Interviewer: This site on a Pseudomonas DUF4926 domain-containing protein sets hydrophobic strand residues beside acidic loops, so an antibody must cover a greasy patch while accommodating the charges around it.

The target is: MALSKGDFIKLISADQAKIVLTDWINSREAAPGDIALVEEVYVGEDGQIVRLLCEYRPGFLEWRTVFYEAGLTYELLPSRADVTT

The starting antibody Fv is: VH: QVQLVQSGGEVKKPGASVKVSCKASGYNFTKYYMSWVRQAPGQGLEWMGWINPNSGETNYEQKFQGRVTMTTDTSTGTAYMELRSLTSDDTAVYYCARHLKQSPGIKKPLAMLVWGQGTTVTVSS VL: DIQLTQSPDSLAVSLGERATINCKSSQSLYDKKLGQNMLAWYQQKPGQPPKLLIYWASTRISGVPDRFSGSGSGTDFTLTISSLQAEDVAVYYCQQTLSSTLTFGGGTKVDIK

Backbone model:
Amino acid sequence: MALSKGDFIKLISADQAKIVLTDWINSREAAPGDIALVEEVYVGEDGQIVRLLCEYRPGFLEWRTVFYEAGLTYELLPSRADVTT
Amino acid sequence: QVQLVQSGGEVKKPGASVKVSCKASGYNFTKYYMSWVRQAPGQGLEWMGWINPNSGETNYEQKFQGRVTMTTDTSTGTAYMELRSLTSDDTAVYYCARHLKQSPGIKKPLAMLVWGQGTTVTVSS
Amino acid sequence: DIQLTQSPDSLAVSLGERATINCKSSQSLYDKKLGQNMLAWYQQKPGQPPKLLIYWASTRISGVPDRFSGSGSGTDFTLTISSLQAEDVAVYYCQQTLSSTLTFGGGTKVDIK
Repeated sequence: MALSKGDFIKLISADQAKIVLTDWINSREAAPGDIALVEEVYVGEDGQIVRLLCEYRPGFLEWRTVFYEAGLTYELLPSRADVTT
Repeated sequence: QVQLVQSGGEVKKPGASVKVSCKASGYNFTKYYMSWVRQAPGQGLEWMGWINPNSGETNYEQKFQGRVTMTTDTSTGTAYMELRSLTSDDTAVYYCARHLKQSPGIKKPLAMLVWGQGTTVTVSS
Repeated sequence: DIQLTQSPDSLAVSLGERATINCKSSQSLYDKKLGQNMLAWYQQKPGQPPKLLIYWASTRISGVPDRFSGSGSGTDFTLTISSLQAEDVAVYYCQQTLSSTLTFGGGTKVDIK
């Protein structure tokens, strides 16, 4: 099943050749073990593209990286329905 | 930590050339496109061209084609823009700007995230 | 060549009120390969380099306040400042990244009324 907006994932692998863009300021790259929210999903000619909102530290989502989904392997995580509570 | 530091201001005569440097630090220099953008006094932003430091590929705006050369020195992490045959119309602040990171397979740069402080070039008539 | 036309050239807005800036492109900025509208917004304060606020029409750069929002598609785009603050006094530029030859809009100056 393809990723959907609102999914939480734990990255297992991230193929850096499949980055569309990263909007970082400070040299952070997506890495195995990172927890990410699928903030948006796009459909392009070369497949599904996902914008990931990644944690700078546990519990804080801080920076974005956009990948072709085919460049990622991941574990789907339970929803964080009460993150704000 | 991530910054672009440009060379100091210059005063030139018509017909001369100017070469502005842009020293990058705090990131992997070859992974990001670099653009040069100028701004004449009281005017808007004008894109001049970009360079891909990984390949050396350049793309210049048509009005600068033949007068501009953009290069990089990857050993020092420095980008250069040389503008030749200067006229008073070239008086402006010149910025280097680093684009967002993108896949090598995307053959065009995306938006410009990190900017240098600007270099004022004055061409006396 | 893709031309971008911003309007208005300038506006004055009371503190806490909404500022609206328009950018119109001579052709669609939708990129089928990426599925995105290839438009960015920049803020430039006097004596400073530009600062990227928004890319792909509506995606804020991390750290940009959520009072800044971008909208629109195709040829018509809008930057909205929902509650103008003193520090938002600046010139705002749109930029297209659809073509490998980039272009900026002419800018919109925002002042406090």

Designer: Every structure and binding outcome here is a prediction, with no affinity measurement behind it. Residues are numbered sequentially along each chain, without an antibody numbering scheme.

Interviewer: With the starting design as the template, what does heavy-chain Leu100→Lys/Ser103→Met with light-chain Leu34→Ile do?

Designer: It is expected to be a much weaker binder. In the template, heavy-chain Leu100 rests against target Leu21 and Asp23, and heavy-chain Ser103 pairs backbones with target Ile19. The variant cannot be placed reliably, so its contacts offer no explanation.

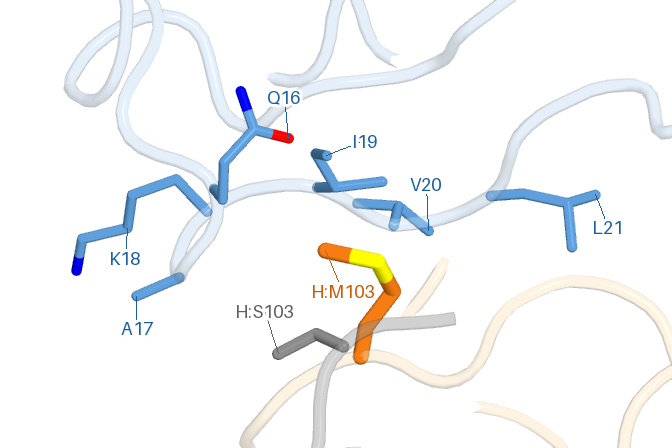
Heavy-chain Ser103→Met near target Ile19 and Val20, with the old side chain gray, the new one orange and target residues blue. The close-ups each come from a single predicted structure, whose polar contacts are dashed; the discussion ignores those that don't recur across predictions.

Interviewer: What about light-chain Lys33→Asp/Leu34→Pro/Ile61→Leu?

Designer: Predicted binding is about the same, so the template stays. Light-chain position 33 loses its salt bridge to target Asp46 and now faces like charges, but hydrogen-bonds to target Tyr68. Light-chain Pro34 gains contacts with target Val20 and Tyr42, so gains may offset losses.

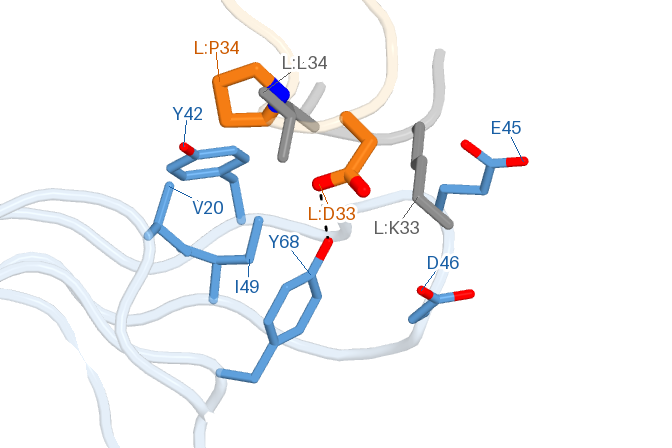
Light-chain Lys33→Asp/Leu34→Pro with target Val20, Tyr42, Glu45, Asp46 and Tyr68.

Interviewer: And heavy-chain Ser103→Gly alone?

Designer: This variant is expected to be a stronger binder and becomes the template. The residue's backbone hydrogen bond moves from target Ile19 to Val20, and heavy-chain Pro104 now meets target Ala17. Glycine's flexibility probably lets CDR-H3 settle against the target strand.

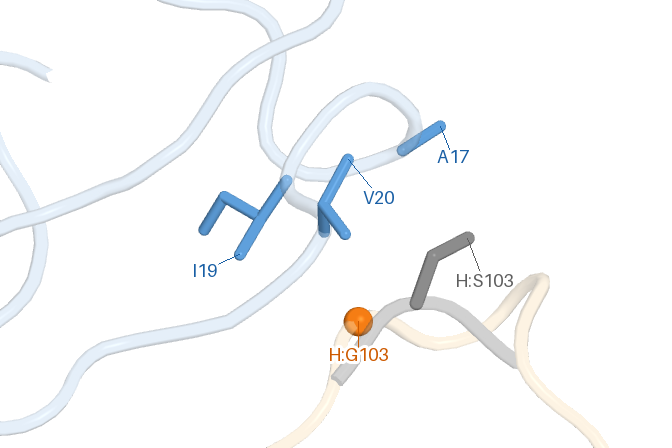
Heavy-chain Ser103→Gly beside target Ala17, Ile19 and Val20.

Interviewer: How does heavy-chain Gly103→Met with light-chain Gln36→Leu/Trp56→Lys fare?

Designer: A much weaker binder is expected, with no dependable docking. Besides removing the glycine, it replaces light-chain Gln36, which hydrogen-bonds to target Tyr42, and puts a charge where tryptophan covers target Val20, Leu21 and Val66. Any of these could be responsible.

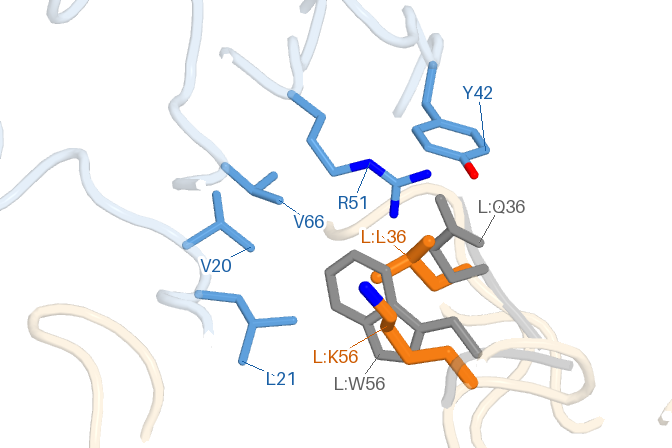
Light-chain Gln36→Leu/Trp56→Lys with target Val20, Leu21, Tyr42 and Val66.

Interviewer: What of heavy-chain Pro104→Leu with light-chain Tyr55→Ser?

Designer: It is expected to bind far more weakly. Heavy-chain Leu104 still touches target Ala17. However, light-chain Tyr55, a framework residue, lies against target Leu21 and Asp23 and hydrogen-bonds to the latter. Serine keeps none of this, which is the likelier cost.

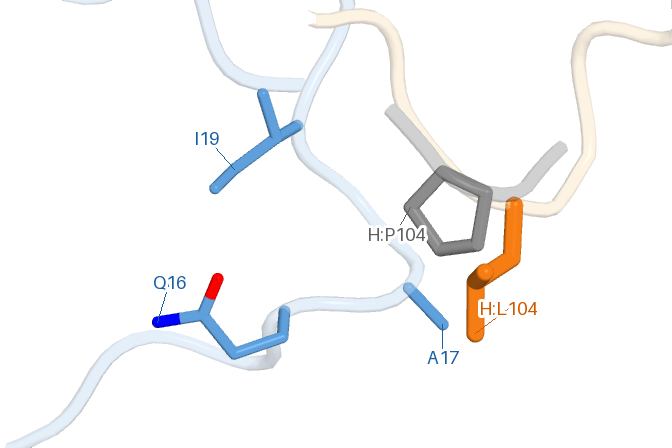
Heavy-chain Pro104→Leu near target Gln16, Ala17 and Ile19.

Interviewer: And light-chain Gly35→Glu/Tyr55→Asp/Ser62→Thr?

Designer: The prediction is a much weaker binder whose position on the target is uncertain. Light-chain Gly35 and Ser62 only graze the target in the template. Replacing the tyrosine with an acid beside target Asp23 could turn attraction into repulsion.

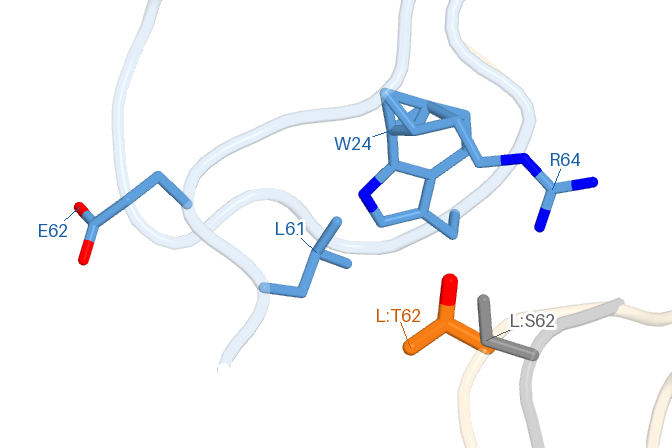
Light-chain Ser62→Thr near target Trp24, Glu62 and Arg64.

Interviewer: What happens with light-chain Leu34→Tyr/Tyr55→Ser?

Designer: This pair is expected to give a weaker binder. Light-chain Tyr34 leans on target Ile49, which the leucine only brushes, but the serine again gives up target Leu21 and Asp23. The new contact apparently cannot compensate.

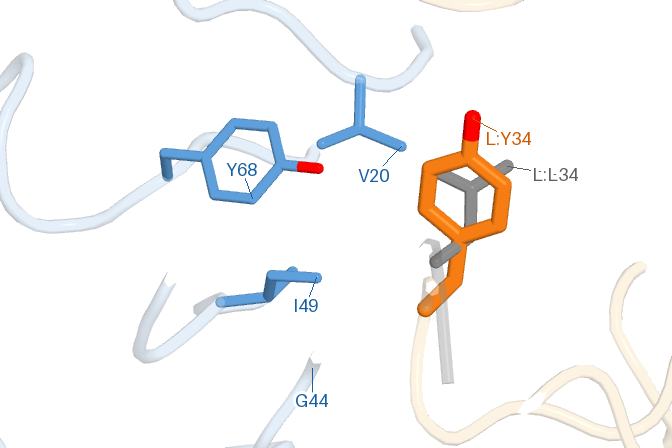
Light-chain Leu34→Tyr with target Val20, Ile49 and Tyr68.

Interviewer: How about heavy-chain Arg98→Trp with light-chain Tyr55→Val/Ser62→Gly?

Designer: Much weaker binding is expected, and no trustworthy complex emerges. Of the replaced residues, only the tyrosine has substantial target contacts. Valine cannot supply its hydrogen bond to target Asp23, though the other edits may also hurt.

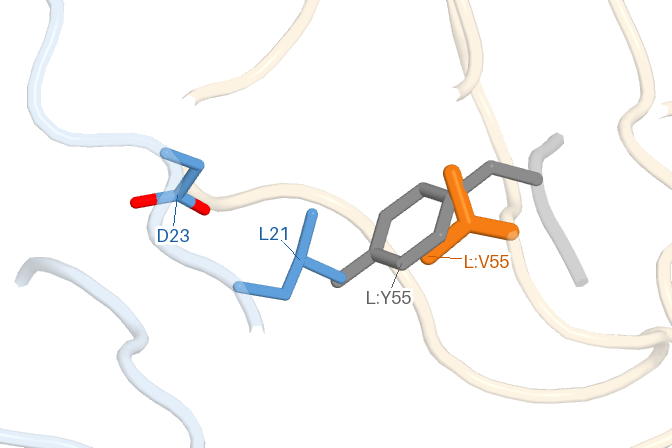
Light-chain Tyr55→Val beside target Leu21 and Asp23.

Interviewer: And light-chain Trp56→Val/Arg60→Ser, both in CDR-L2?

Designer: Expected binding is essentially unchanged, and the template is kept. Valine loses the tryptophan's hold on target Val20, Leu21 and Val66. Meanwhile, the light-chain Ser60 backbone hydrogen-bonds to target Arg64, and heavy-chain Tyr32 bonds to the backbone of target Ser27, perhaps balancing the loss.

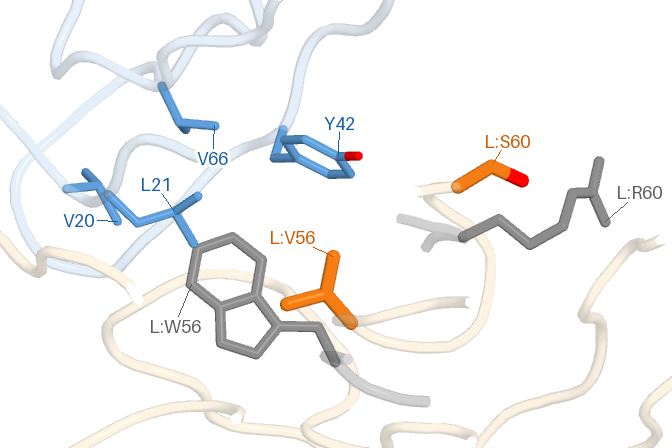
Light-chain Trp56→Val/Arg60→Ser with target Val20, Leu21 and Val66.

Interviewer: What does heavy-chain Gly103→Met with light-chain Lys32→Asn/Arg60→Glu give?

Designer: It is expected to be a far weaker binder. Methionine touches target Ile19, Val20 and Tyr68, but the backbone bond to Val20 disappears, as does heavy-chain Pro104's contact with target Ala17. Both new light-chain residues make backbone hydrogen bonds to the target, so suspicion falls on methionine, although lost positive charge could also matter.

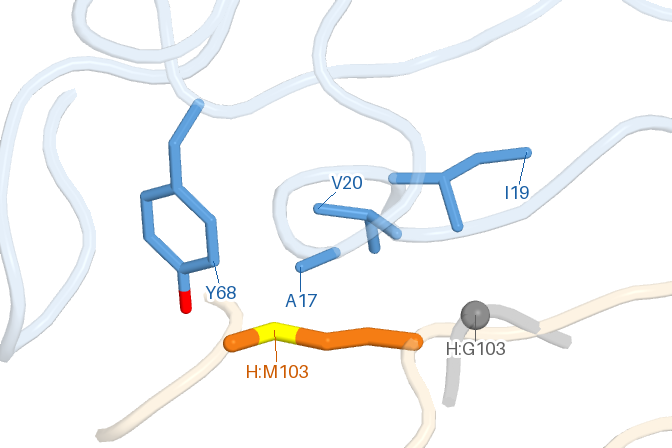
Heavy-chain Gly103→Met with target Ala17, Ile19, Val20 and Tyr68.

Interviewer: How does heavy-chain Leu100→Met/Leu110→Phe with light-chain Thr59→Ile fare?

Designer: A stronger binder is expected, and all three edits enter the template. Heavy-chain Met100 reaches target Leu21 as well as Asp23, while heavy-chain Phe110 covers target Val20 as well as Leu21. Light-chain Ile59 trades a hydrogen bond with target Arg51 for packing against it. Broader nonpolar coverage plausibly helps, but no single edit can be credited.

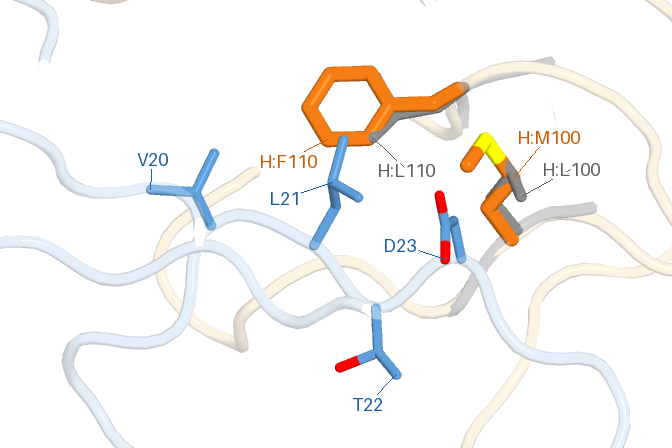
Heavy-chain Leu100→Met/Leu110→Phe with target Val20, Leu21 and Asp23.

Interviewer: What about heavy-chain Leu113→Pro with light-chain Ile59→Leu?

Designer: Against the new template, it is expected to be a weaker binder. Proline largely withdraws from target Ile25, where heavy-chain Leu113 rests. Light-chain Leu59 keeps target Arg51 and adds Tyr42, but neighbouring light-chain Arg60 loses its backbone bond to target Arg64. Either edit may contribute.

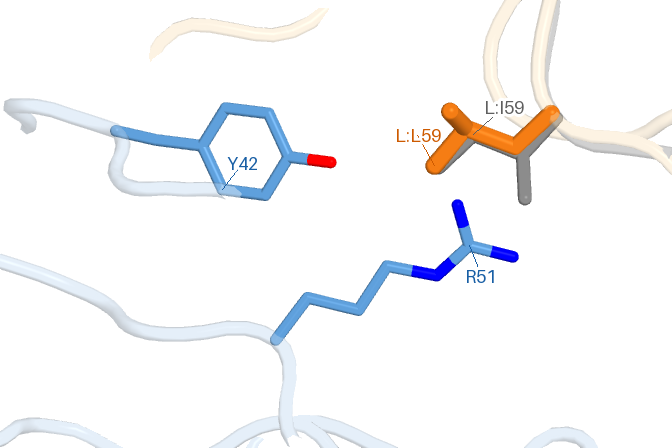
Light-chain Ile59→Leu beside target Tyr42 and Arg51.

Interviewer: And heavy-chain Lys108→Arg with light-chain Ile59→Asn/Thr97→Ser?

Designer: Weaker binding is predicted. Heavy-chain position 108 and light-chain position 97 have no lasting target contact before or after. Asparagine replaces packing with hydrogen bonds to target Tyr42 and Arg51, while contacts with target Val20, Ile25 and Arg64 are lost elsewhere. That exchange seems unfavorable.

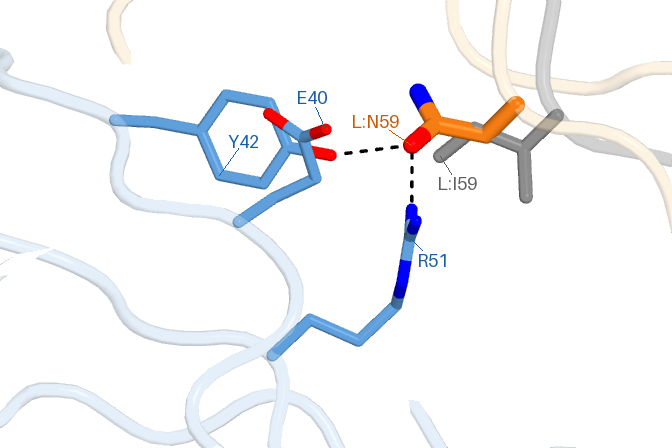
Light-chain Ile59→Asn near target Glu40, Tyr42 and Arg51.

Interviewer: What of heavy-chain Met100→Ile with light-chain Gly35→Ala?

Designer: It is expected to be a stronger binder, and both edits carry forward. Isoleucine meets target Leu21 and Asp23 just as methionine does, and alanine only skims the target. The contacts do not explain the gain.

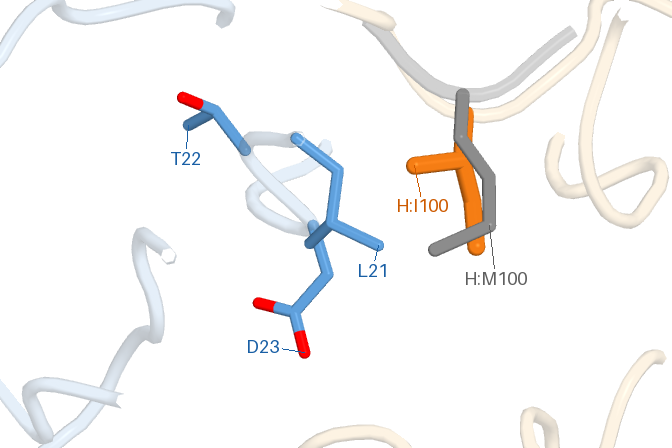
Heavy-chain Met100→Ile beside target Leu21, Thr22 and Asp23.

Interviewer: What happens with heavy-chain Ile100→Glu/Gly103→Ile and light-chain Ile59→Trp?

Designer: A much weaker binder is expected, and the antibody shifts on the target. Glutamate loses contact with target Asp23, possibly through repulsion, and tryptophan keeps target Arg51 but loses Arg64. Heavy-chain Ile103 touches target Val20 and Tyr68, yet CDR-H3's backbone bonds to target Val20 and Thr22 both vanish.

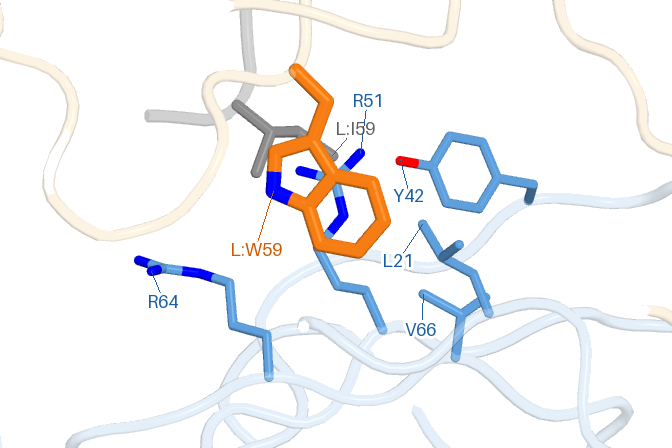
Light-chain Ile59→Trp with target Tyr42, Arg51 and Arg64.

Interviewer: Which design is best overall?

Designer: The one carrying heavy-chain Leu100→Ile/Ser103→Gly/Leu110→Phe and light-chain Gly35→Ala/Thr59→Ile. It is expected to be a much stronger binder than the start, and its interface is modelled with confidence.

Its sequence is: VH: QVQLVQSGGEVKKPGASVKVSCKASGYNFTKYYMSWVRQAPGQGLEWMGWINPNSGETNYEQKFQGRVTMTTDTSTGTAYMELRSLTSDDTAVYYCARHIKQGPGIKKPFAMLVWGQGTTVTVSS VL: DIQLTQSPDSLAVSLGERATINCKSSQSLYDKKLAQNMLAWYQQKPGQPPKLLIYWASIRISGVPDRFSGSGSGTDFTLTISSLQAEDVAVYYCQQTLSSTLTFGGGTKVDIK

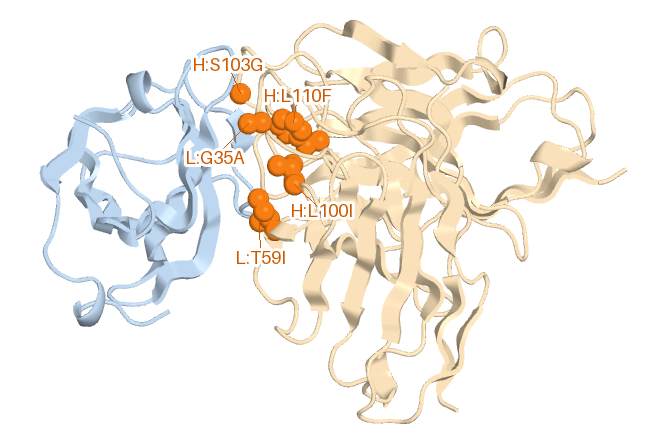
The final complex, with the target pale blue, the antibody pale orange and side chains that differ from the start as orange spheres.

Interviewer: So what does this target want from a binder?

Designer: The predictions favor a CDR-H3 that pairs backbones with the target strand, heavy-chain Lys101 with target Thr22 and heavy-chain Gly103 with target Val20. That glycine is the only edit whose benefit is isolated. Around it, they favor hydrophobic side chains: heavy-chain Ile100 and Phe110 over target Leu21 and its neighbours, heavy-chain Leu113 on target Ile25, and light-chain Ile59 against target Arg51 and Arg64.

The best design also gives the target's acids partners. Light-chain Tyr55 hydrogen-bonds to target Asp23, while heavy-chain Lys101 and light-chain Lys33 form salt bridges with target Glu29 and Asp46, respectively. Light-chain Lys33 and Trp56 each appear replaceable alongside other edits.

The predictions argue against bulk at heavy-chain position 103, charge at heavy-chain position 100 and replacing light-chain Tyr55. Every variant with such an edit is expected to bind more weakly, though each carries other edits too.